# Redesigning a nanobody against molybdopterin synthase

The target is the molybdopterin synthase catalytic subunit from Percomorphaceae: MVEPHRDVLKLRRDWLSVQEVVDAVSSASCGATSVFIGTTREDVLDGRKVIGLEYEAYEPMAQSEFRKLCDVIRERWPSVTHVCVHHRLGWVKVGEASVVMAISSPHRHDGQQAMQQAVEQLKARLPVWKKEVYDSQEASWKENSECPWASNHKQ

The starting nanobody, numbered sequentially rather than by an antibody scheme, is: AVQLQASGGGFVQPGGSLRLSCAASGFTENFLIEGWFRQAPGKEREFVSAIVLSDGSTYYADSVKGRFTISRDNSKNTVYLQMNSLRAEDTATYYCAALVRNGSGQQDHGNSAYWGQGTQVTVSS

Every structure and binding outcome here is computed, and none is measured.

1. Q: Binder His109 grazes target Arg41 and Lys130. Does His109 to Glu make the association less stable? A: No, predicted stability is about the same. Glu stays at the fringe and forms no salt bridge, while two are lost elsewhere. The starting sequence remains the working design.

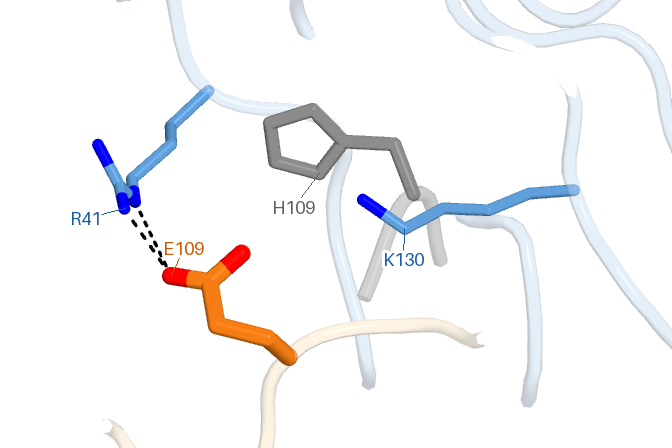
His109 to Glu near target Arg41 and Lys130, with the old side chain overlaid in gray, the new one in orange and target residues in blue. In every panel, a dashed line is a polar contact in that particular model; only those that persist from model to model count as bonds in the text.

2. Q: Binder Tyr59 packs against target Met61, Ser64 and Glu65 and hydrogen-bonds to Ser64, Glu65 and Lys68; Gly110 brushes target Lys130. Would Tyr59 to Leu with Gly110 to Asp make the binder better? A: Probably not; it looks far worse. No reliable binding arrangement emerges. Losing tyrosine's ring and hydroxyl is a plausible cause, though Asp may contribute.

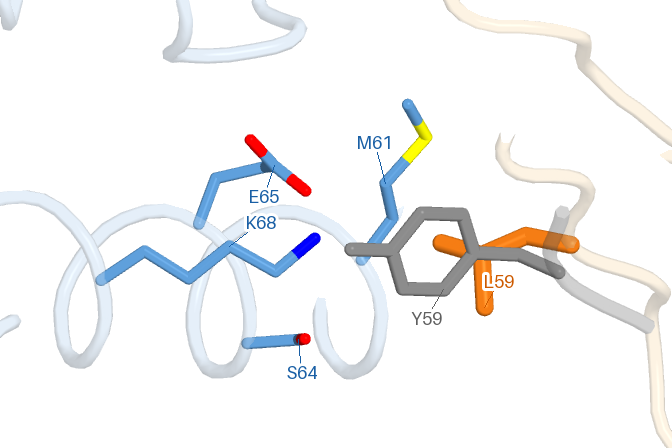
Tyr59 to Leu beside target Met61, Ser64, Glu65 and Lys68.

3. Q: Binder Gly103 has no consistent contact, and His109 skims target Arg41 and Lys130. Does Gly103 to Pro with His109 to Glu favour or disfavour binding? A: It is predicted to do neither. Pro finds no partner and Glu stays peripheral, which may explain the indifference.

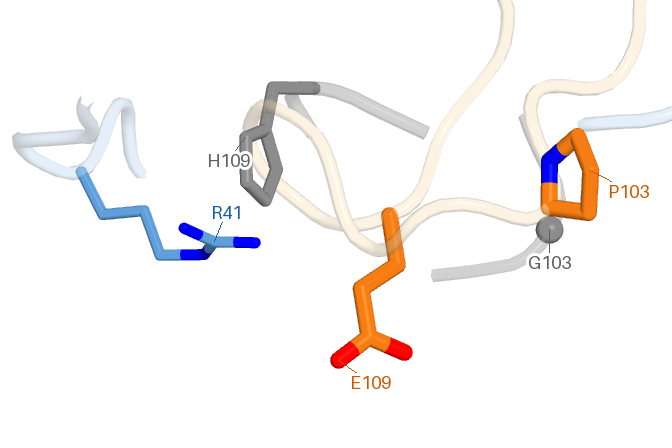
Gly103 to Pro and His109 to Glu, with target Arg41.

4. Q: Binder Ser112 lightly touches target Lys130. Is Ser112 to Thr an upgrade or a downgrade? A: Neither; the prediction is a sideways move. Thr keeps that faint contact, and its extra methyl apparently adds little.

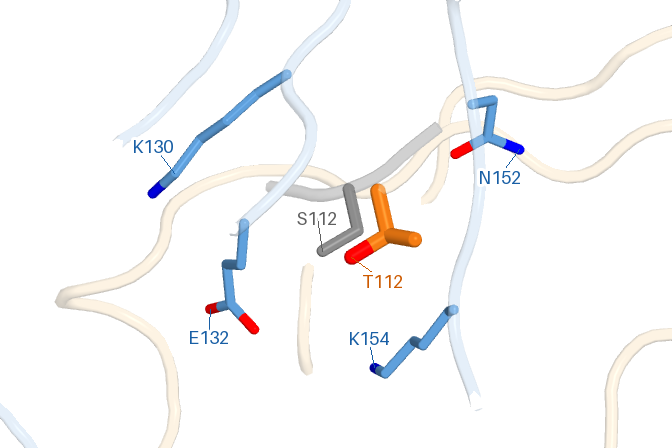
Ser112 to Thr near target Lys130 and Glu132.

5. Q: Binder His109 and Ser112 both graze target Lys130. True or false: His109 to Asp with Ser112 to Tyr would boost affinity. A: False; predicted affinity stays level. Tyr packs against target Lys130 and Glu132 and hydrogen-bonds to the latter. Binder Asp55 loses its salt bridge to target Lys68, perhaps cancelling the gain.

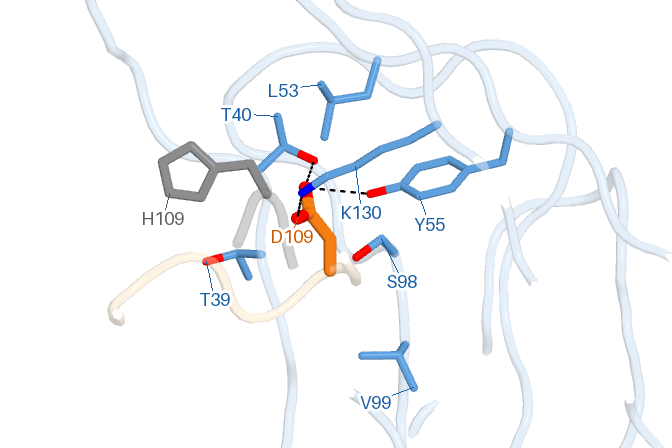
His109 to Asp near target Thr39, Tyr55 and Lys130.

6. Q: Binder Leu99 rests on target Trp129. Does Leu99 to Asn make the association less stable? A: No, the modelled association becomes more stable, and this variant becomes the working design. Asn keeps the packing and hydrogen-bonds to target Trp129 and the Val128 backbone. The pose shifts, bringing binder Gln107 and Asp108 to target Arg41, and binder His109 onto target Phe36. The benefit may depend on this rearrangement more than on Asn's own bonds.

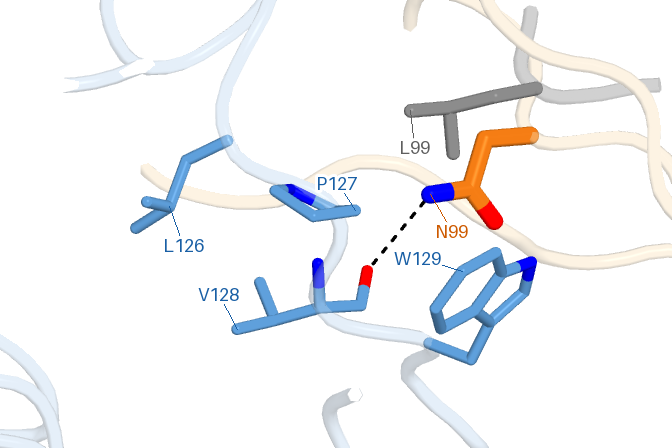
Leu99 to Asn beside target Val128 and Trp129.

7. Q: Binder Ser112 still brushes target Lys130. Would Ser112 to Pro make the binder better? A: Probably not; it looks unchanged. Pro makes the same slight contact, suggesting a tolerant position.

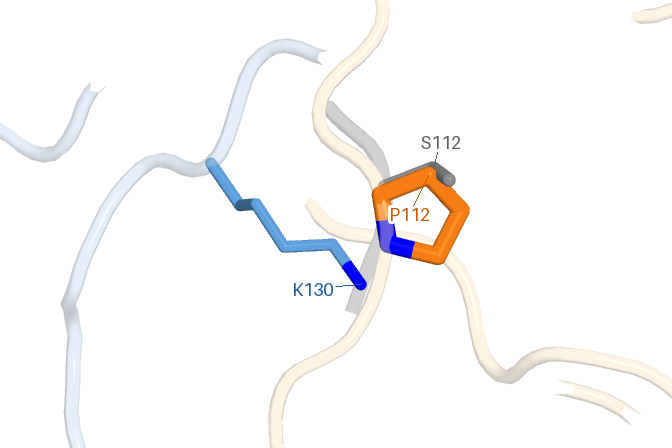
Ser112 to Pro beside target Lys130.

8. Q: Binder Ile33 lies against target Pro127 and Trp129, and Val52 against target Glu65. Does Ile33 to Asp with Val52 to Tyr favour or disfavour binding? A: It disfavours predicted binding. Tyr adds contacts with target Met61 and Arg125, but Asp scarcely reaches Trp129, and the salt bridge to target Lys68 disappears. A charge beside nonpolar rings may be costly, although neither change is isolated.

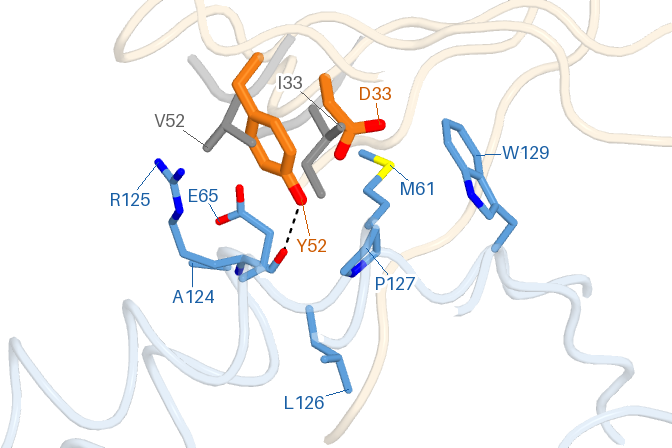
Ile33 to Asp and Val52 to Tyr among target Met61, Glu65, Arg125 and Trp129.

9. Q: Binder Gly110 hydrogen-bonds through its backbone to target Lys130, and Ala113 sits on target Trp129. Is Gly110 to Leu with Ala113 to Thr an upgrade or a downgrade? A: A predicted upgrade, and both changes join the working design. Leu makes only glancing contacts, while Thr packs against target Trp129 and Lys130 and hydrogen-bonds to the Lys130 backbone. That fit may outweigh lost bonds to target Arg41, but the credit belongs to the pair.

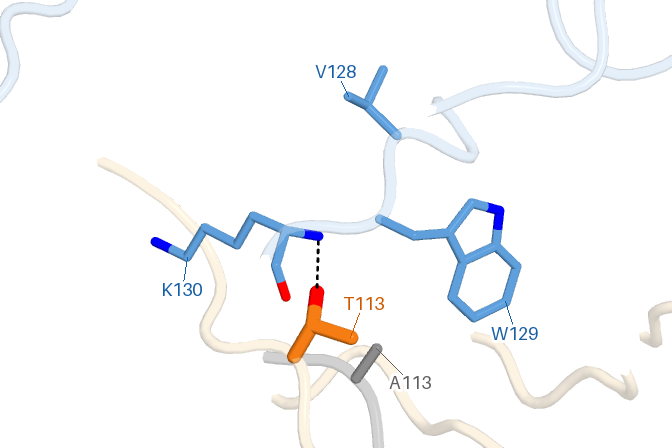
Ala113 to Thr beside target Val128, Trp129 and Lys130.

10. Q: Binder Ile33 contacts target Arg125, Pro127 and Trp129, while Thr113 holds target Trp129 and Lys130. True or false: Ile33 to Lys with Thr113 to Gln would boost affinity. A: False; predicted affinity goes down. Both add hydrogen bonds to the target backbone, but Lys loses the packing against target Trp129, and binder Asp55 loses its salt bridge to target Arg125. The new bonds apparently cannot compensate.

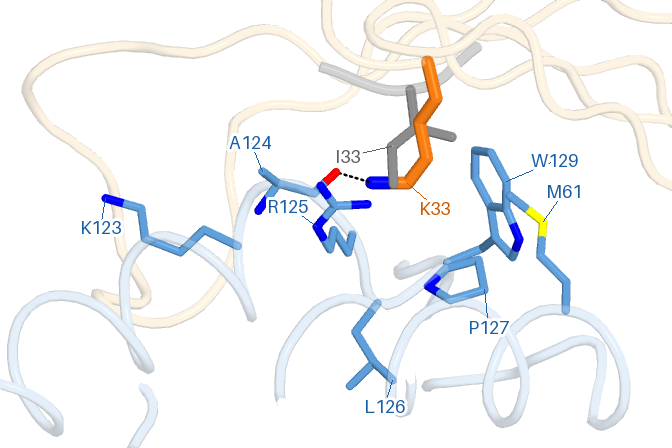
Ile33 to Lys near target Ala124, Pro127 and Trp129.

11. Q: Binder Asp55 forms salt bridges with target Lys68 and Arg125. Does Asp55 to Trp make the association less stable? A: Yes, it is predicted to become less stable. Trp lies against target Val72 and Arg125, but a neutral ring cannot pair with two positive charges, which probably explains the loss.

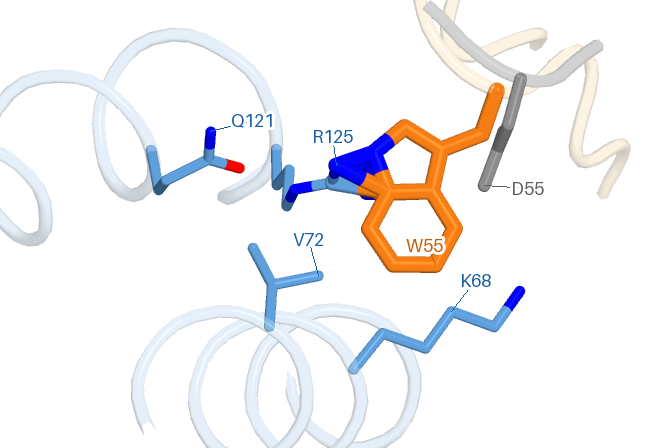
Asp55 to Trp among target Lys68, Val72 and Arg125.

12. Q: Binder Arg101 sits near the similarly charged target Lys123, and Gln107 skims target Arg41. Would Arg101 to Leu with Gln107 to Ser make the binder better? A: Probably not; it looks unchanged. Leu has no lasting contact and Ser remains marginal, so any repulsion removed was probably mild.

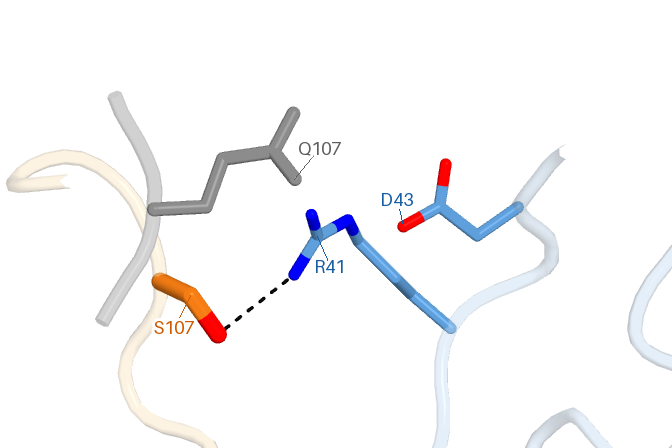
Gln107 to Ser near target Arg41 and Asp43.

13. Q: Binder Leu110 grazes target Tyr55, Lys123 and Lys130, and binder Asn111 hydrogen-bonds with both lysines. Does Leu110 to Met with Asn111 to Tyr favour or disfavour binding? A: Neither, by prediction. Met remains loosely engaged. Tyr packs against both lysines and swaps a bond to the target's Lys123 backbone for one to Val128, seemingly an even trade.

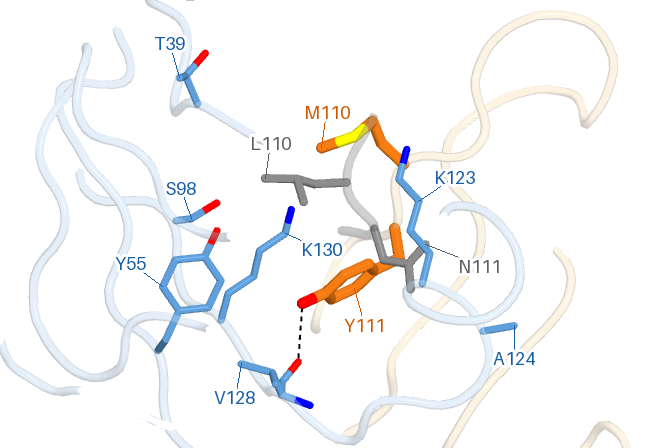
Leu110 to Met and Asn111 to Tyr near target Lys123, Val128 and Lys130.

14. Q: Binder Ile33 contacts target Arg125, Pro127 and Trp129; Asn99 touches target Trp129 and bonds to the Val128 backbone. Is Ile33 to Val with Asn99 to Leu an upgrade or a downgrade? A: Neither; a sideways move is expected. Val meets target Met61 and Trp129, while Leu covers Pro127 and Trp129. Nonpolar packing may replace the lost hydrogen bond.

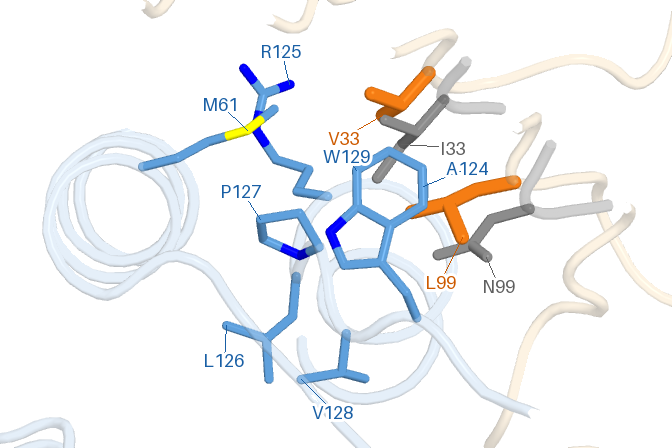
Ile33 to Val and Asn99 to Leu around target Met61, Pro127 and Trp129.

15. Q: Binder Leu32 rests on target Ala124, and His109 brushes target Phe36 and Lys123. True or false: Leu32 to Thr with His109 to Glu would boost affinity. A: True, predicted affinity goes up, and the working design takes both. Thr keeps the packing and hydrogen-bonds to the target's Lys123 backbone. Glu settles against target Phe36, and binder Gln106 and Gln107 regain bonds to target Arg41. Glu alone was neutral earlier, which hints at Thr, but the surrounding design has since changed.

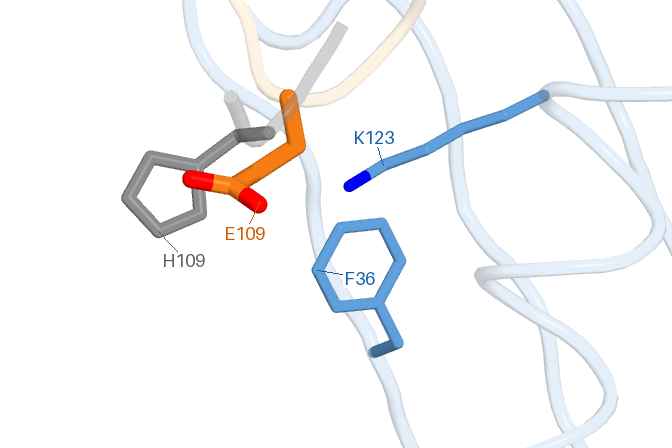
His109 to Glu beside target Phe36 and Lys123.

16. Q: Binder Ala50 nestles against target Met61 and Trp129, and the Gln106 backbone bonds to target Arg41. Does Ala50 to Arg with Gln106 to Val make the association less stable? A: Yes, it is predicted to be far less stable. No dependable pose remains to inspect. A long, charged Arg probably cannot fit alanine's nonpolar niche, though Val may share the blame.

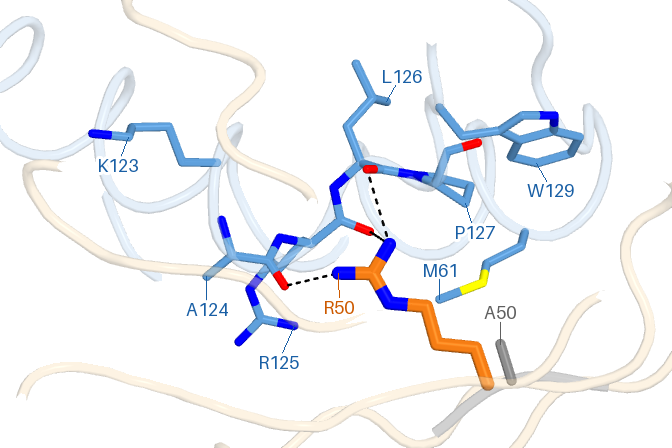
Ala50 to Arg near target Met61 and Trp129.

17. Q: Binder Asp55 pairs with target Lys68 and Arg125 near the negative Glu65, and Asn99 bonds to the target's Val128 backbone. Would Asp55 to Gln with Asn99 to Ile make the binder better? A: Probably not; it looks worse. Ile packs against target Pro127 and Trp129, while Gln merely grazes Arg125. The missing salt bridges are the likelier cause, as in variant 11.

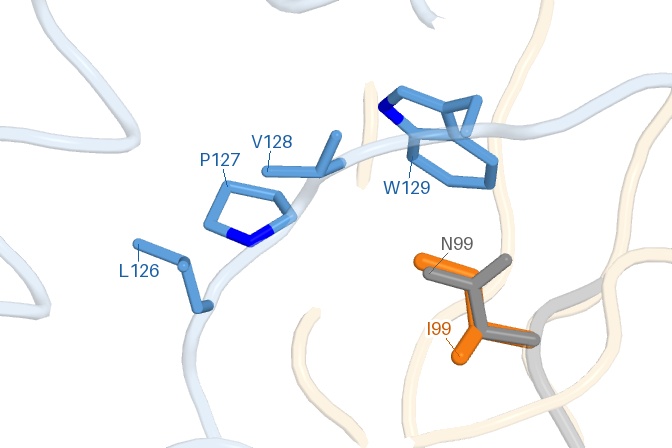
Asn99 to Ile beside target Pro127, Val128 and Trp129.

18. Q: Binder Asn99 hydrogen-bonds to the target's Val128 backbone. Does Asn99 to Leu alone favour or disfavour binding? A: It is computed to do neither. Leu packs along target Pro127, Val128 and Trp129, apparently matching the lost bond. Asn's earlier advantage therefore seems to depend on context.

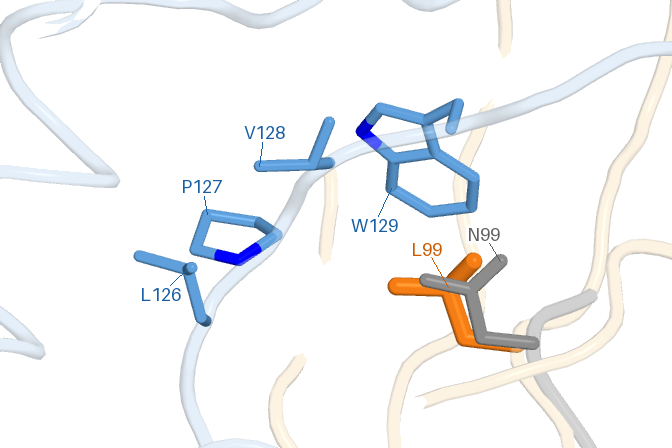
Asn99 to Leu beside target Pro127, Val128 and Trp129.

The best design is variant 15, predicted to bind far better than the start. It carries Leu32 to Thr, Leu99 to Asn, His109 to Glu, Gly110 to Leu and Ala113 to Thr: AVQLQASGGGFVQPGGSLRLSCAASGFTENFTIEGWFRQAPGKEREFVSAIVLSDGSTYYADSVKGRFTISRDNSKNTVYLQMNSLRAEDTATYYCAANVRNGSGQQDELNSTYWGQGTQVTVSS

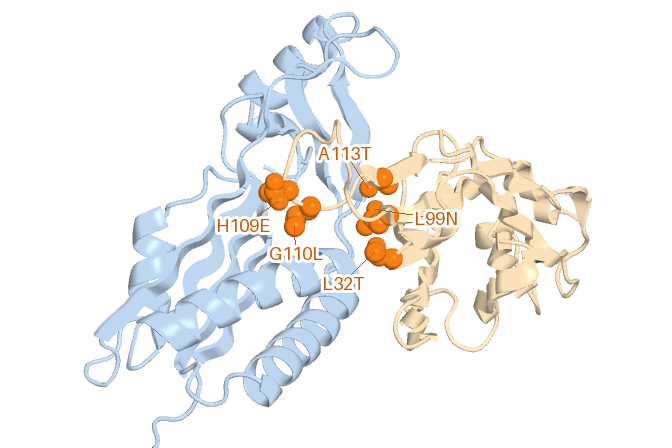
The final complex, with the target in pale blue, the binder in pale orange and changed side chains as orange spheres.

The predictions favour a binder that covers the target's nonpolar Met61, Pro127 and Trp129 patch. On the binder, that means Ile or Val at 33, a small Ala at 50, and the aromatic Phe37, Phe47 and Trp115. Beside this patch, they favour a negative Asp55 facing target Lys68 and Arg125, and Tyr59 packing and hydrogen-bonding along the target helix at Ser64 and Glu65.

Compact polar side chains suit the target backbone from Lys123 to Lys130, as binder Thr32, Asn99, Asn111 and Thr113 illustrate, although Leu serves equally well at 99 in the final design. Binder positions 103 and 112 tolerate the changes tried without gain. Avoid removing the charge at 55 and, on the less certain evidence of paired changes, charging 33, crowding 50 or replacing Tyr59.